# Single-residue replacements in a minibinder against a Nocardia HEPN domain protein

The target was the SAV-6107-like HEPN domain-containing protein from Nocardia.

Target sequence: MFDLCEGRKGQQMAGRNDGREHAGHDGRAGGLLRQADALLTDSAWEHEPGERFRTAYLAALRGAGAMIALTGADRAPRARSRSAWVLLRRASPEFAMWADYFEAHSQLRADLEAGLDRAITDTRADEFCSRVGAFLYDVDDALVAAAKTRPQPSRDRDMTA

Starting binder sequence: MKAEEILEKFKELARTDYEEAKELVRETVEKYGAKNTERFFMAMLDDPGEKEKFLEILEEVLA

Predicted starting complex, target first:
């Protein structure tokens, strides 16, 4: 036995795919989270650390968008003129520390987009990707929690209440 | 103090001055709330020993 008797100990993919494969969230927030997961996966394939960071940052923006859509999508007019991190903070105070963290990276993103040769290392880019993954896990957790309190047809009609 | 600076200061204080690390965590919880602080630190600390110490401190701060 040693095996292996405990079925799930070998597959831990849990750490890596915690919201992606099983994030069956409906609606716009769920779609944005799936886009975020796809972008984060794409970032892992970027050989250049600046591109890896930029792609992971886009994934984080989509995750913020998922939270914004979940909690305040119907108030879109001001959303078009505000940064995603301002809106995330307003949409969910429990994400304020994440919003502050990502907002602090806005200048680095702008520098890399302008083509500046900034000294972002592979280690720093990979660390950032990992942190985006943790953020998206928290977004997924929030979407799951919200689904438990929504009476609308969330997945397919089985939740009429 | 910015969120990344708080994290880096915690990593240093957790090794060198437990009571200051605890005060930093208390201040962070006051600013951001306990759930936000726990999620952020657990996501951002890479070392298992740092995570374990953070959870011990957080429990004391919240007790």
């Amino acid at each position: 036995m040693f095996d292996l008797c405990e079925g799930r100990k070998g597959q831990q993919m849990a750490g890596r795919n915690d919201g992606r494969e099983h994030a069956g969230h409906d609606g716009r927030a769920g779609g944005l989270l799936r886009q975020a997961d796809a972008l984060l996966t794409d970032s892992a394939w970027e050989h250049e650390p600046g591109e890896r960071f930029r792609t992971a940052y886009l994934a984080a923006l989509r995750g913020a968008g998922a939270m914004i859509a979940l909690t305040g999508a119907d108030r879109a007019p001001r959303a078009r003129s505000r940064s995603a991190w301002v809106l995330l903070r307003r949409a969910s105070p429990e994400f304020a520390m994440w919003a502050d963290y990502f907002e602090a990276h806005s200048q680095l993103r702008a520098d890399l987009e302008a083509g500046l040769d900034r000294a972002i290392t592979d280690t720093r880019a990979d660390e950032f990707c990992s942190r985006v993954g943790a953020f998206l896990y928290d977004v997924d957790d929030a979407l799951v929690a919200a689904a438990k309190t929504r009476p609308q047809p969330s997945r397919d009609r089985d939740m009429t209440a | 103090m910015k969120a990344e600076e708080i994290l880096e200061k915690f990593k240093e204080l957790a090794r060198t001055d437990y009571e200051e690390a605890k005060e930093l965590v208390r201040e962070t919880v006051e600013k951001y709330g306990a759930k936000n602080t726990e999620r952020f630190f657990m996501a951002m600390l890479d070392d298992p020993g740092e995570k374990e110490k953070f959870l011990e401190i957080l429990e004391e701060v919240l007790a």

All structures and binding changes described here were predicted computationally, not observed experimentally.

## Trial 1. F40→Y

F40→Y added a hydroxyl to a ring in binder helix 3 that rested against target M97, W98 and Y101. Introduced into the starting design, the replacement was predicted to loosen binding and was dropped. No reliable pose emerged, but this largely nonpolar patch may accommodate a hydroxyl poorly.

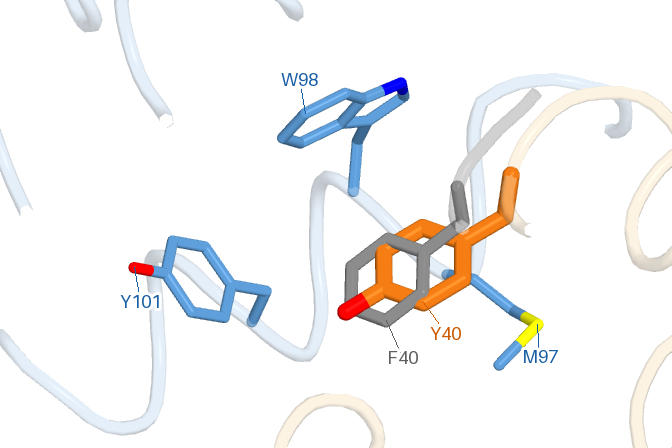
F40→Y, with the old side chain in gray, the new one in orange, and target M97, W98 and Y101 in blue. Throughout, dashed lines are the polar contacts of just the one model drawn; the text goes by what most predictions agree on, which may be fewer bonds.

## Trial 2. F40→L

F40→L exchanged the same ring for a smaller aliphatic group. The variant's predicted engagement with the target faded sharply, and F40 was kept. The complex again could not be modelled with confidence. Together, the two trials suggested that the patch favored a broad, nonpolar aromatic face.

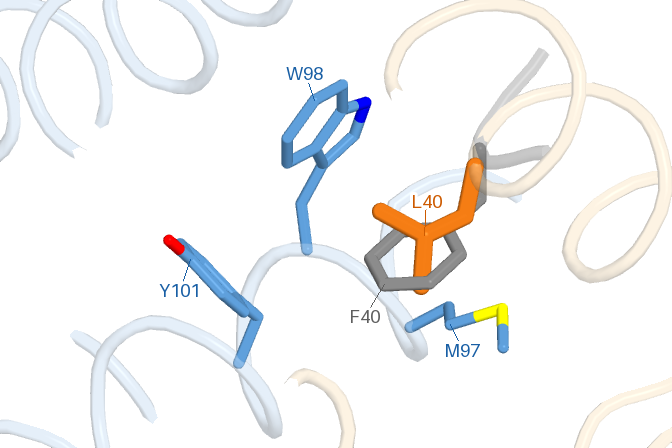
F40→L beside target M97, W98 and Y101.

## Trial 3. K35→R

K35→R altered a helix 3 lysine that formed a salt bridge with target E94. In predicted binding, the variant was on par with the starting design, which remained the current lead. Arginine only grazed E94, while binder F41 gained contact with target M97. That salt bridge was apparently dispensable.

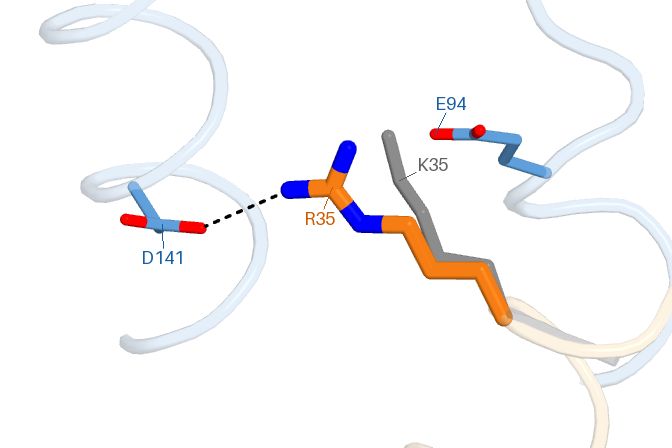
K35→R near target E94 and D141.

## Trial 4. T37→V

T37→V swapped a hydroxyl for a methyl at a helix 3 position in marginal contact with target M97. The computed verdict was a gain, and the variant became the current lead. Valine also only brushed M97, but binder F41 now packed against that methionine, and binder R39 formed a salt bridge with target E94. A nonpolar residue here may have helped seat the helix.

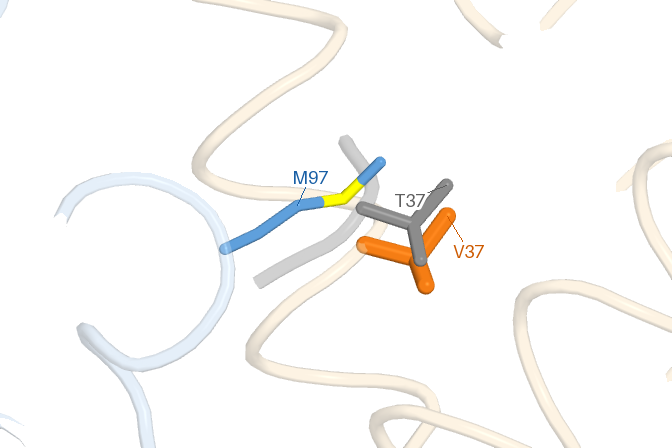
T37→V next to target M97.

## Trial 5. Y18→R

Y18→R placed a charge at a helix 2 position with no persistent target contact. Built into the current lead, it preserved predicted binding and was not carried forward. Arginine likewise stayed clear of the target, which probably explained the tolerance, although a salt bridge appeared between binder E4 and target R124.

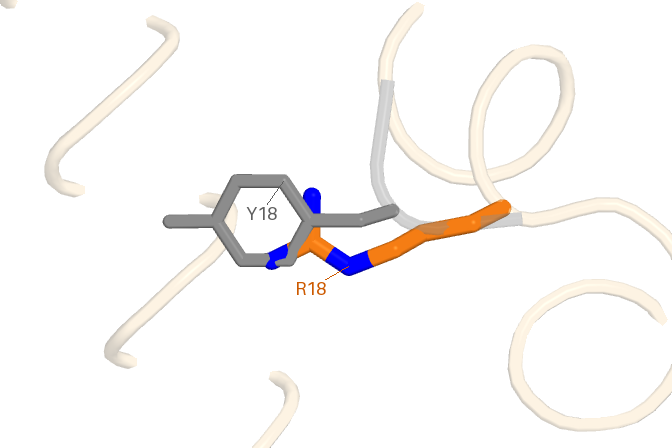
Y18→R, with no target residue near enough to be drawn.

## Trial 6. M44→F

M44→F replaced a helix 3 methionine lying against target W98, Y101 and R131. Modelled engagement weakened, so methionine stayed. Phenylalanine reached the same residues and added a backbone hydrogen bond to R131, so the contacts alone did not explain the loss. A rigid ring may have fitted less comfortably than a flexible chain.

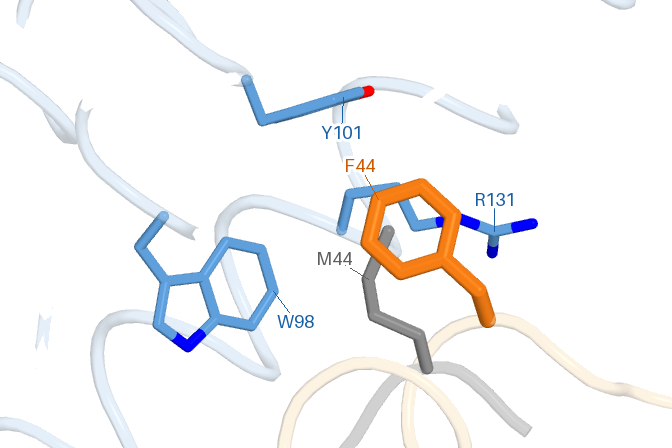
M44→F among target W98, Y101 and R131.

## Trial 7. Y32→K

Y32→K replaced a helix 2 tyrosine that covered target A96, M97 and D100 and hydrogen-bonded to D100. The variant was predicted to bind far less well than the current lead and was discarded. It yielded no dependable pose. Lysine presumably could not reproduce the ring's flat packing surface.

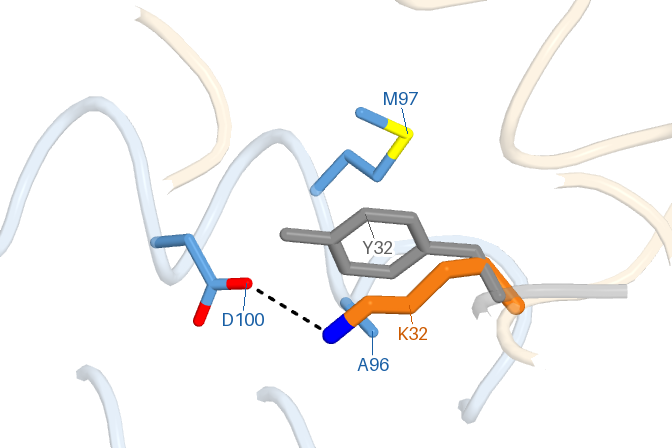
Y32→K with target A96, M97 and D100.

## Trial 8. F41→V

F41→V shrank a helix 3 side chain that leaned on target M97. The computed verdict was neutral, and F41 was retained. Valine made no lasting target contact, suggesting that the ring's contact with M97 contributed little.

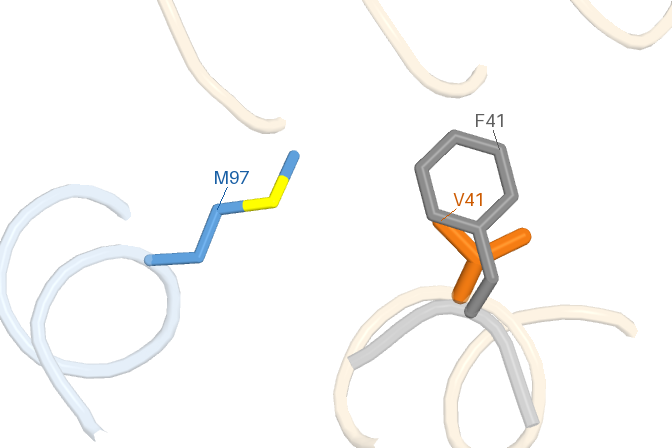
F41→V near target M97.

## Trial 9. E4→N

E4→N neutralized a helix 1 glutamate that touched target Y101 and lay near the negative charge of target E127. Engineered into the current lead, the replacement was predicted to tighten binding, and E4→N + T37→V was carried forward.

Asparagine had no stable target contact, and the binder shifted. Binder A3 gained packing and a backbone hydrogen bond with target D100, and binder N36 hydrogen-bonded to the backbone of target E94 instead of P93. Binder Y32 lost its hydrogen bond to D100, and binder K35 its salt bridge with E94. Relief of charge repulsion may have permitted a better overall fit.

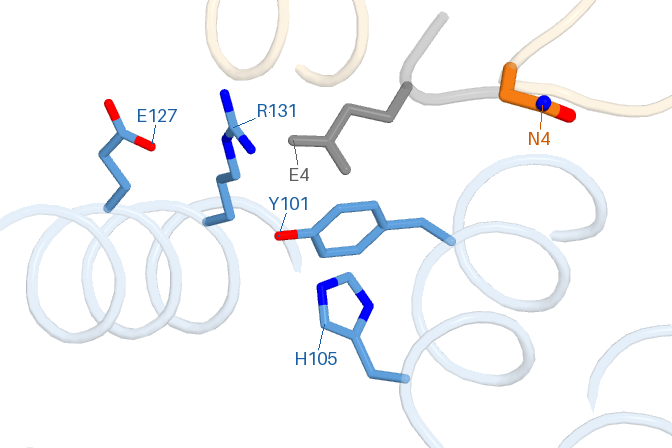
E4→N with target Y101, H105, E127 and R131.

## Trial 10. K35→L

K35→L removed the charge from a helix 3 lysine that now only skimmed target D138 and D141. Predicted engagement fell steeply, and the variant was set aside. Leucine found no steady partner and the pose moved, restoring some earlier contacts but breaking the hydrogen bond between binder A3 and target D100. Since arginine had been tolerated earlier, positive charge near this acidic surface may have mattered more than any particular salt bridge.

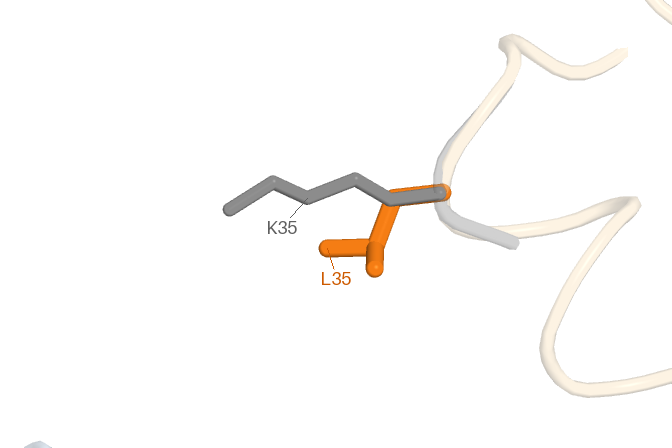
K35→L, with the old binder superimposed on the new pose and no target residue close enough to show.

## Trial 11. A3→G

A3→G removed the methyl from a helix 1 alanine nestled against target M97 and D100. In modelled binding, the variant was inferior to the current lead and was not kept. Glycine retained the backbone hydrogen bond to D100 but lost the packing, and binder F40 lost contact with target Y101. The missing methyl and glycine's low helix propensity were both plausible causes.

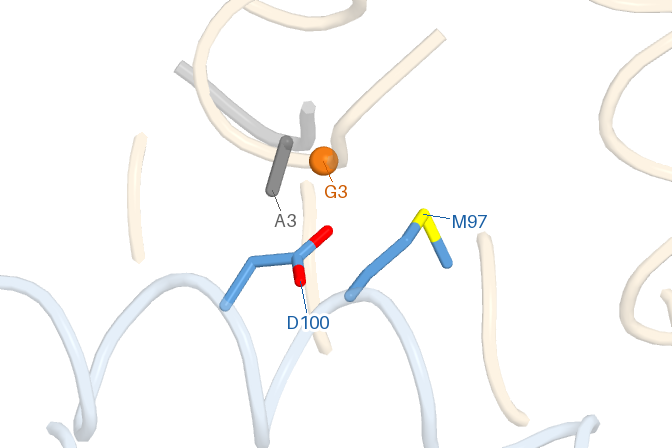
A3→G beside target M97 and D100.

## Trial 12. F41→I

F41→I put a β-branched residue at a helix 3 position that by now scarcely reached target M97. The computed verdict was a large loss, so F41 stayed. Isoleucine was equally peripheral, but binder A3 lost its hydrogen bond to target D100, and binder R39 its salt bridge with target D141. Local contacts did not explain the contrast with valine, which had been tried before E4→N shifted the pose.

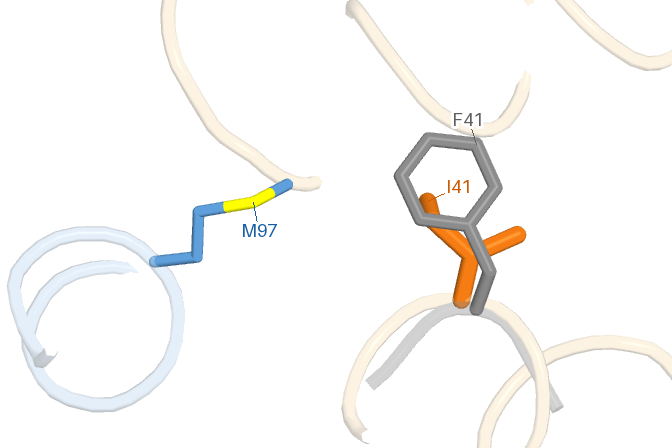
F41→I near target M97.

## Trial 13. M44→E

M44→E introduced a carboxylate where methionine met target W98, Y101 and R131. In the current lead, it was predicted to loosen binding greatly and was rejected. No trustworthy pose was obtained. The cost of burying a charge against aromatic rings probably outweighed any attraction to R131.

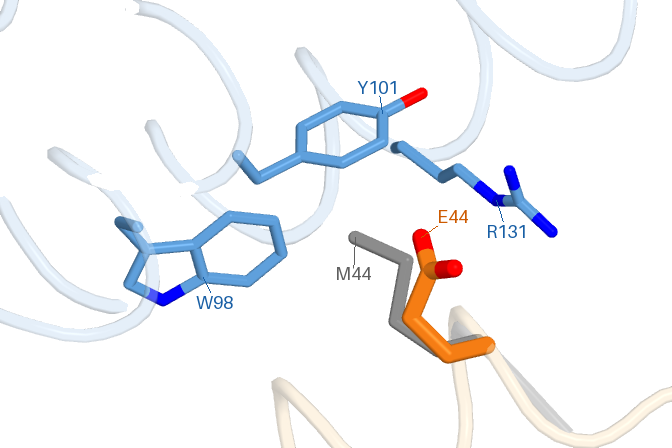
M44→E superimposed on the earlier design's pose, with target W98, Y101 and R131.

## Trial 14. R39→K

R39→K shortened a helix 3 arginine that lay along target A134, Y137 and D138 and formed salt bridges with D138 and D141. Computed engagement faded markedly, and arginine was retained. In a shifted pose, lysine touched D138 but paired with target E94. Its single amino group probably could not span both aspartates as the broad guanidinium had.

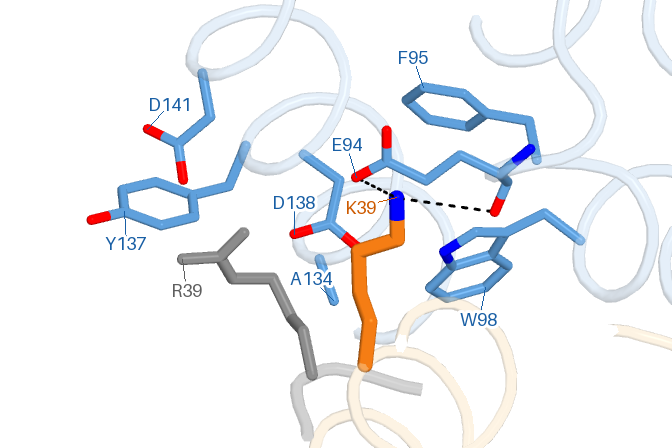
R39→K with target residues including E94, A134, Y137, D138 and D141.

## Trial 15. N36→I

N36→I replaced a helix 3 asparagine that contacted target E94 and D138 and hydrogen-bonded to the E94 backbone. In predicted binding, the variant was far superior to the current lead and succeeded it. Isoleucine gave up the hydrogen bond, kept both neighbors and also reached target F95, while binder V37 lost its packing against target M97. Nonpolar burial beside F95 was probably worth more than a hydrogen bond for which water could compete.

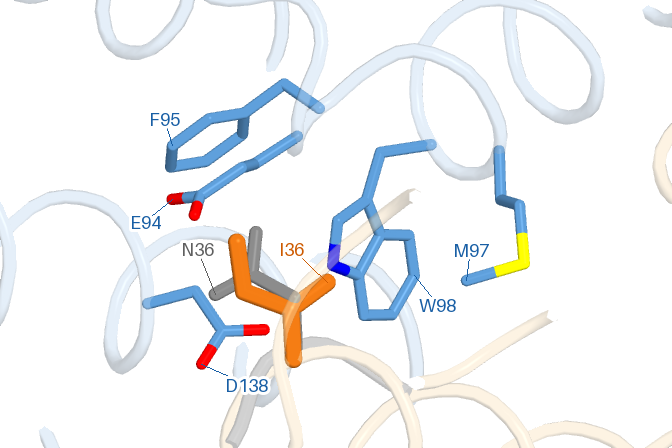
N36→I among target E94, F95, M97, W98 and D138.

## Trial 16. R39→K

R39→K was tried again with I36 in the binder, where arginine still contacted target A134, Y137, D138 and D141. The computed verdict was a large loss, and the current lead stood. Lysine kept only a salt bridge with D138, the pose shifted, and binder A3 lost its hydrogen bond to target D100. Charge alone thus seemed insufficient in either background.

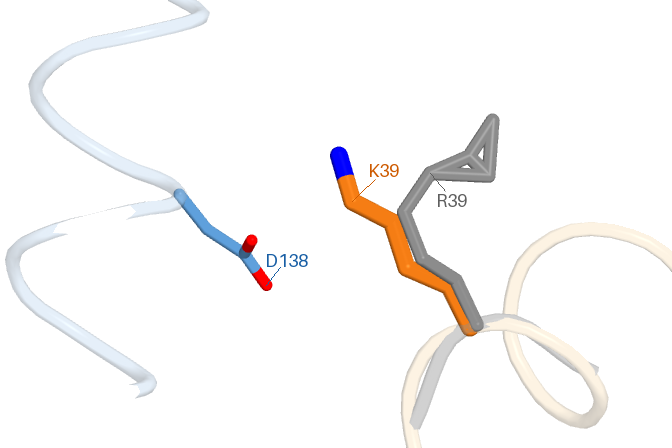
R39→K near target D138, with the old binder superimposed on the new pose.

## Trial 17. D46→E

D46→E lengthened a binder loop aspartate that paired with target R131 and lay near the like charge of target E127. Added to the current lead, it was predicted to preserve binding and was not adopted. Glutamate kept both interactions and added a salt bridge with target R124. That extra pair may have been too solvent-exposed to contribute much.

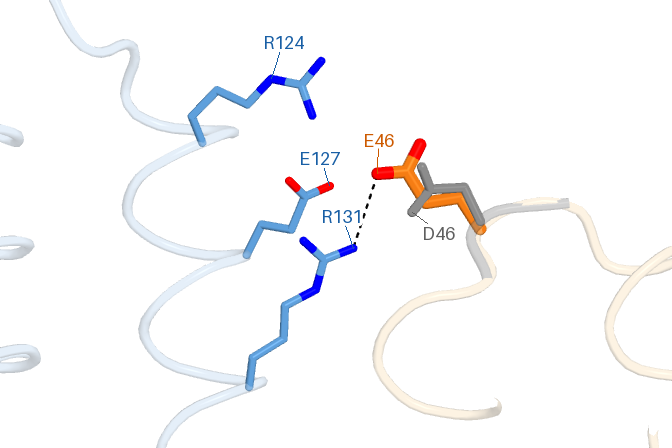
D46→E with target R124, E127 and R131.

## Final design and interface preferences

The best design carried E4→N + N36→I + T37→V and was predicted to bind far better than the starting design.

Final binder sequence: MKANEILEKFKELARTDYEEAKELVRETVEKYGAKIVERFFMAMLDDPGEKEKFLEILEEVLA

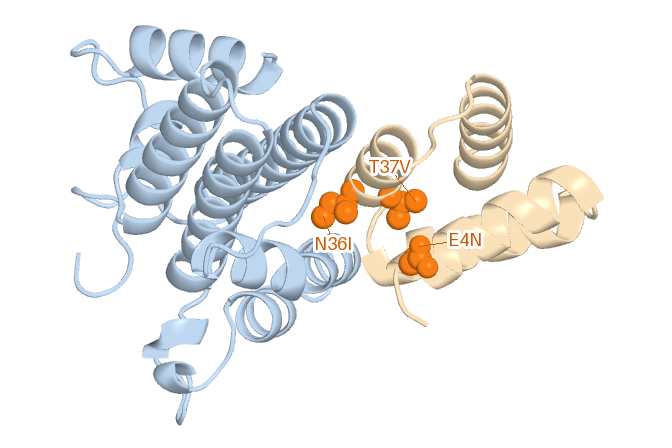
The final complex, with the target in pale blue, the binder in pale orange, and side chains that differ from the start as orange spheres.

The predictions favored a nonpolar binder face over target F95, A96, M97, W98 and Y101. On the binder, this meant isoleucine at 36, phenylalanine at 40, flexible methionine at 44, tyrosine at 32 and alanine at 3, with valine at 37 apparently helping indirectly. Toward target D138 and D141, they favored arginine specifically at binder position 39 and a positive residue at 35. Neutral asparagine was preferred at binder position 4, where glutamate had approached target E127.

The predictions disfavored lysine at binder position 32 or 39, leucine at 35, tyrosine or leucine at 40, phenylalanine or glutamate at 44, and glycine at 3. Isoleucine at 41 was also costly despite minimal target contact, whereas extra salt bridges to target R124 brought no predicted benefit.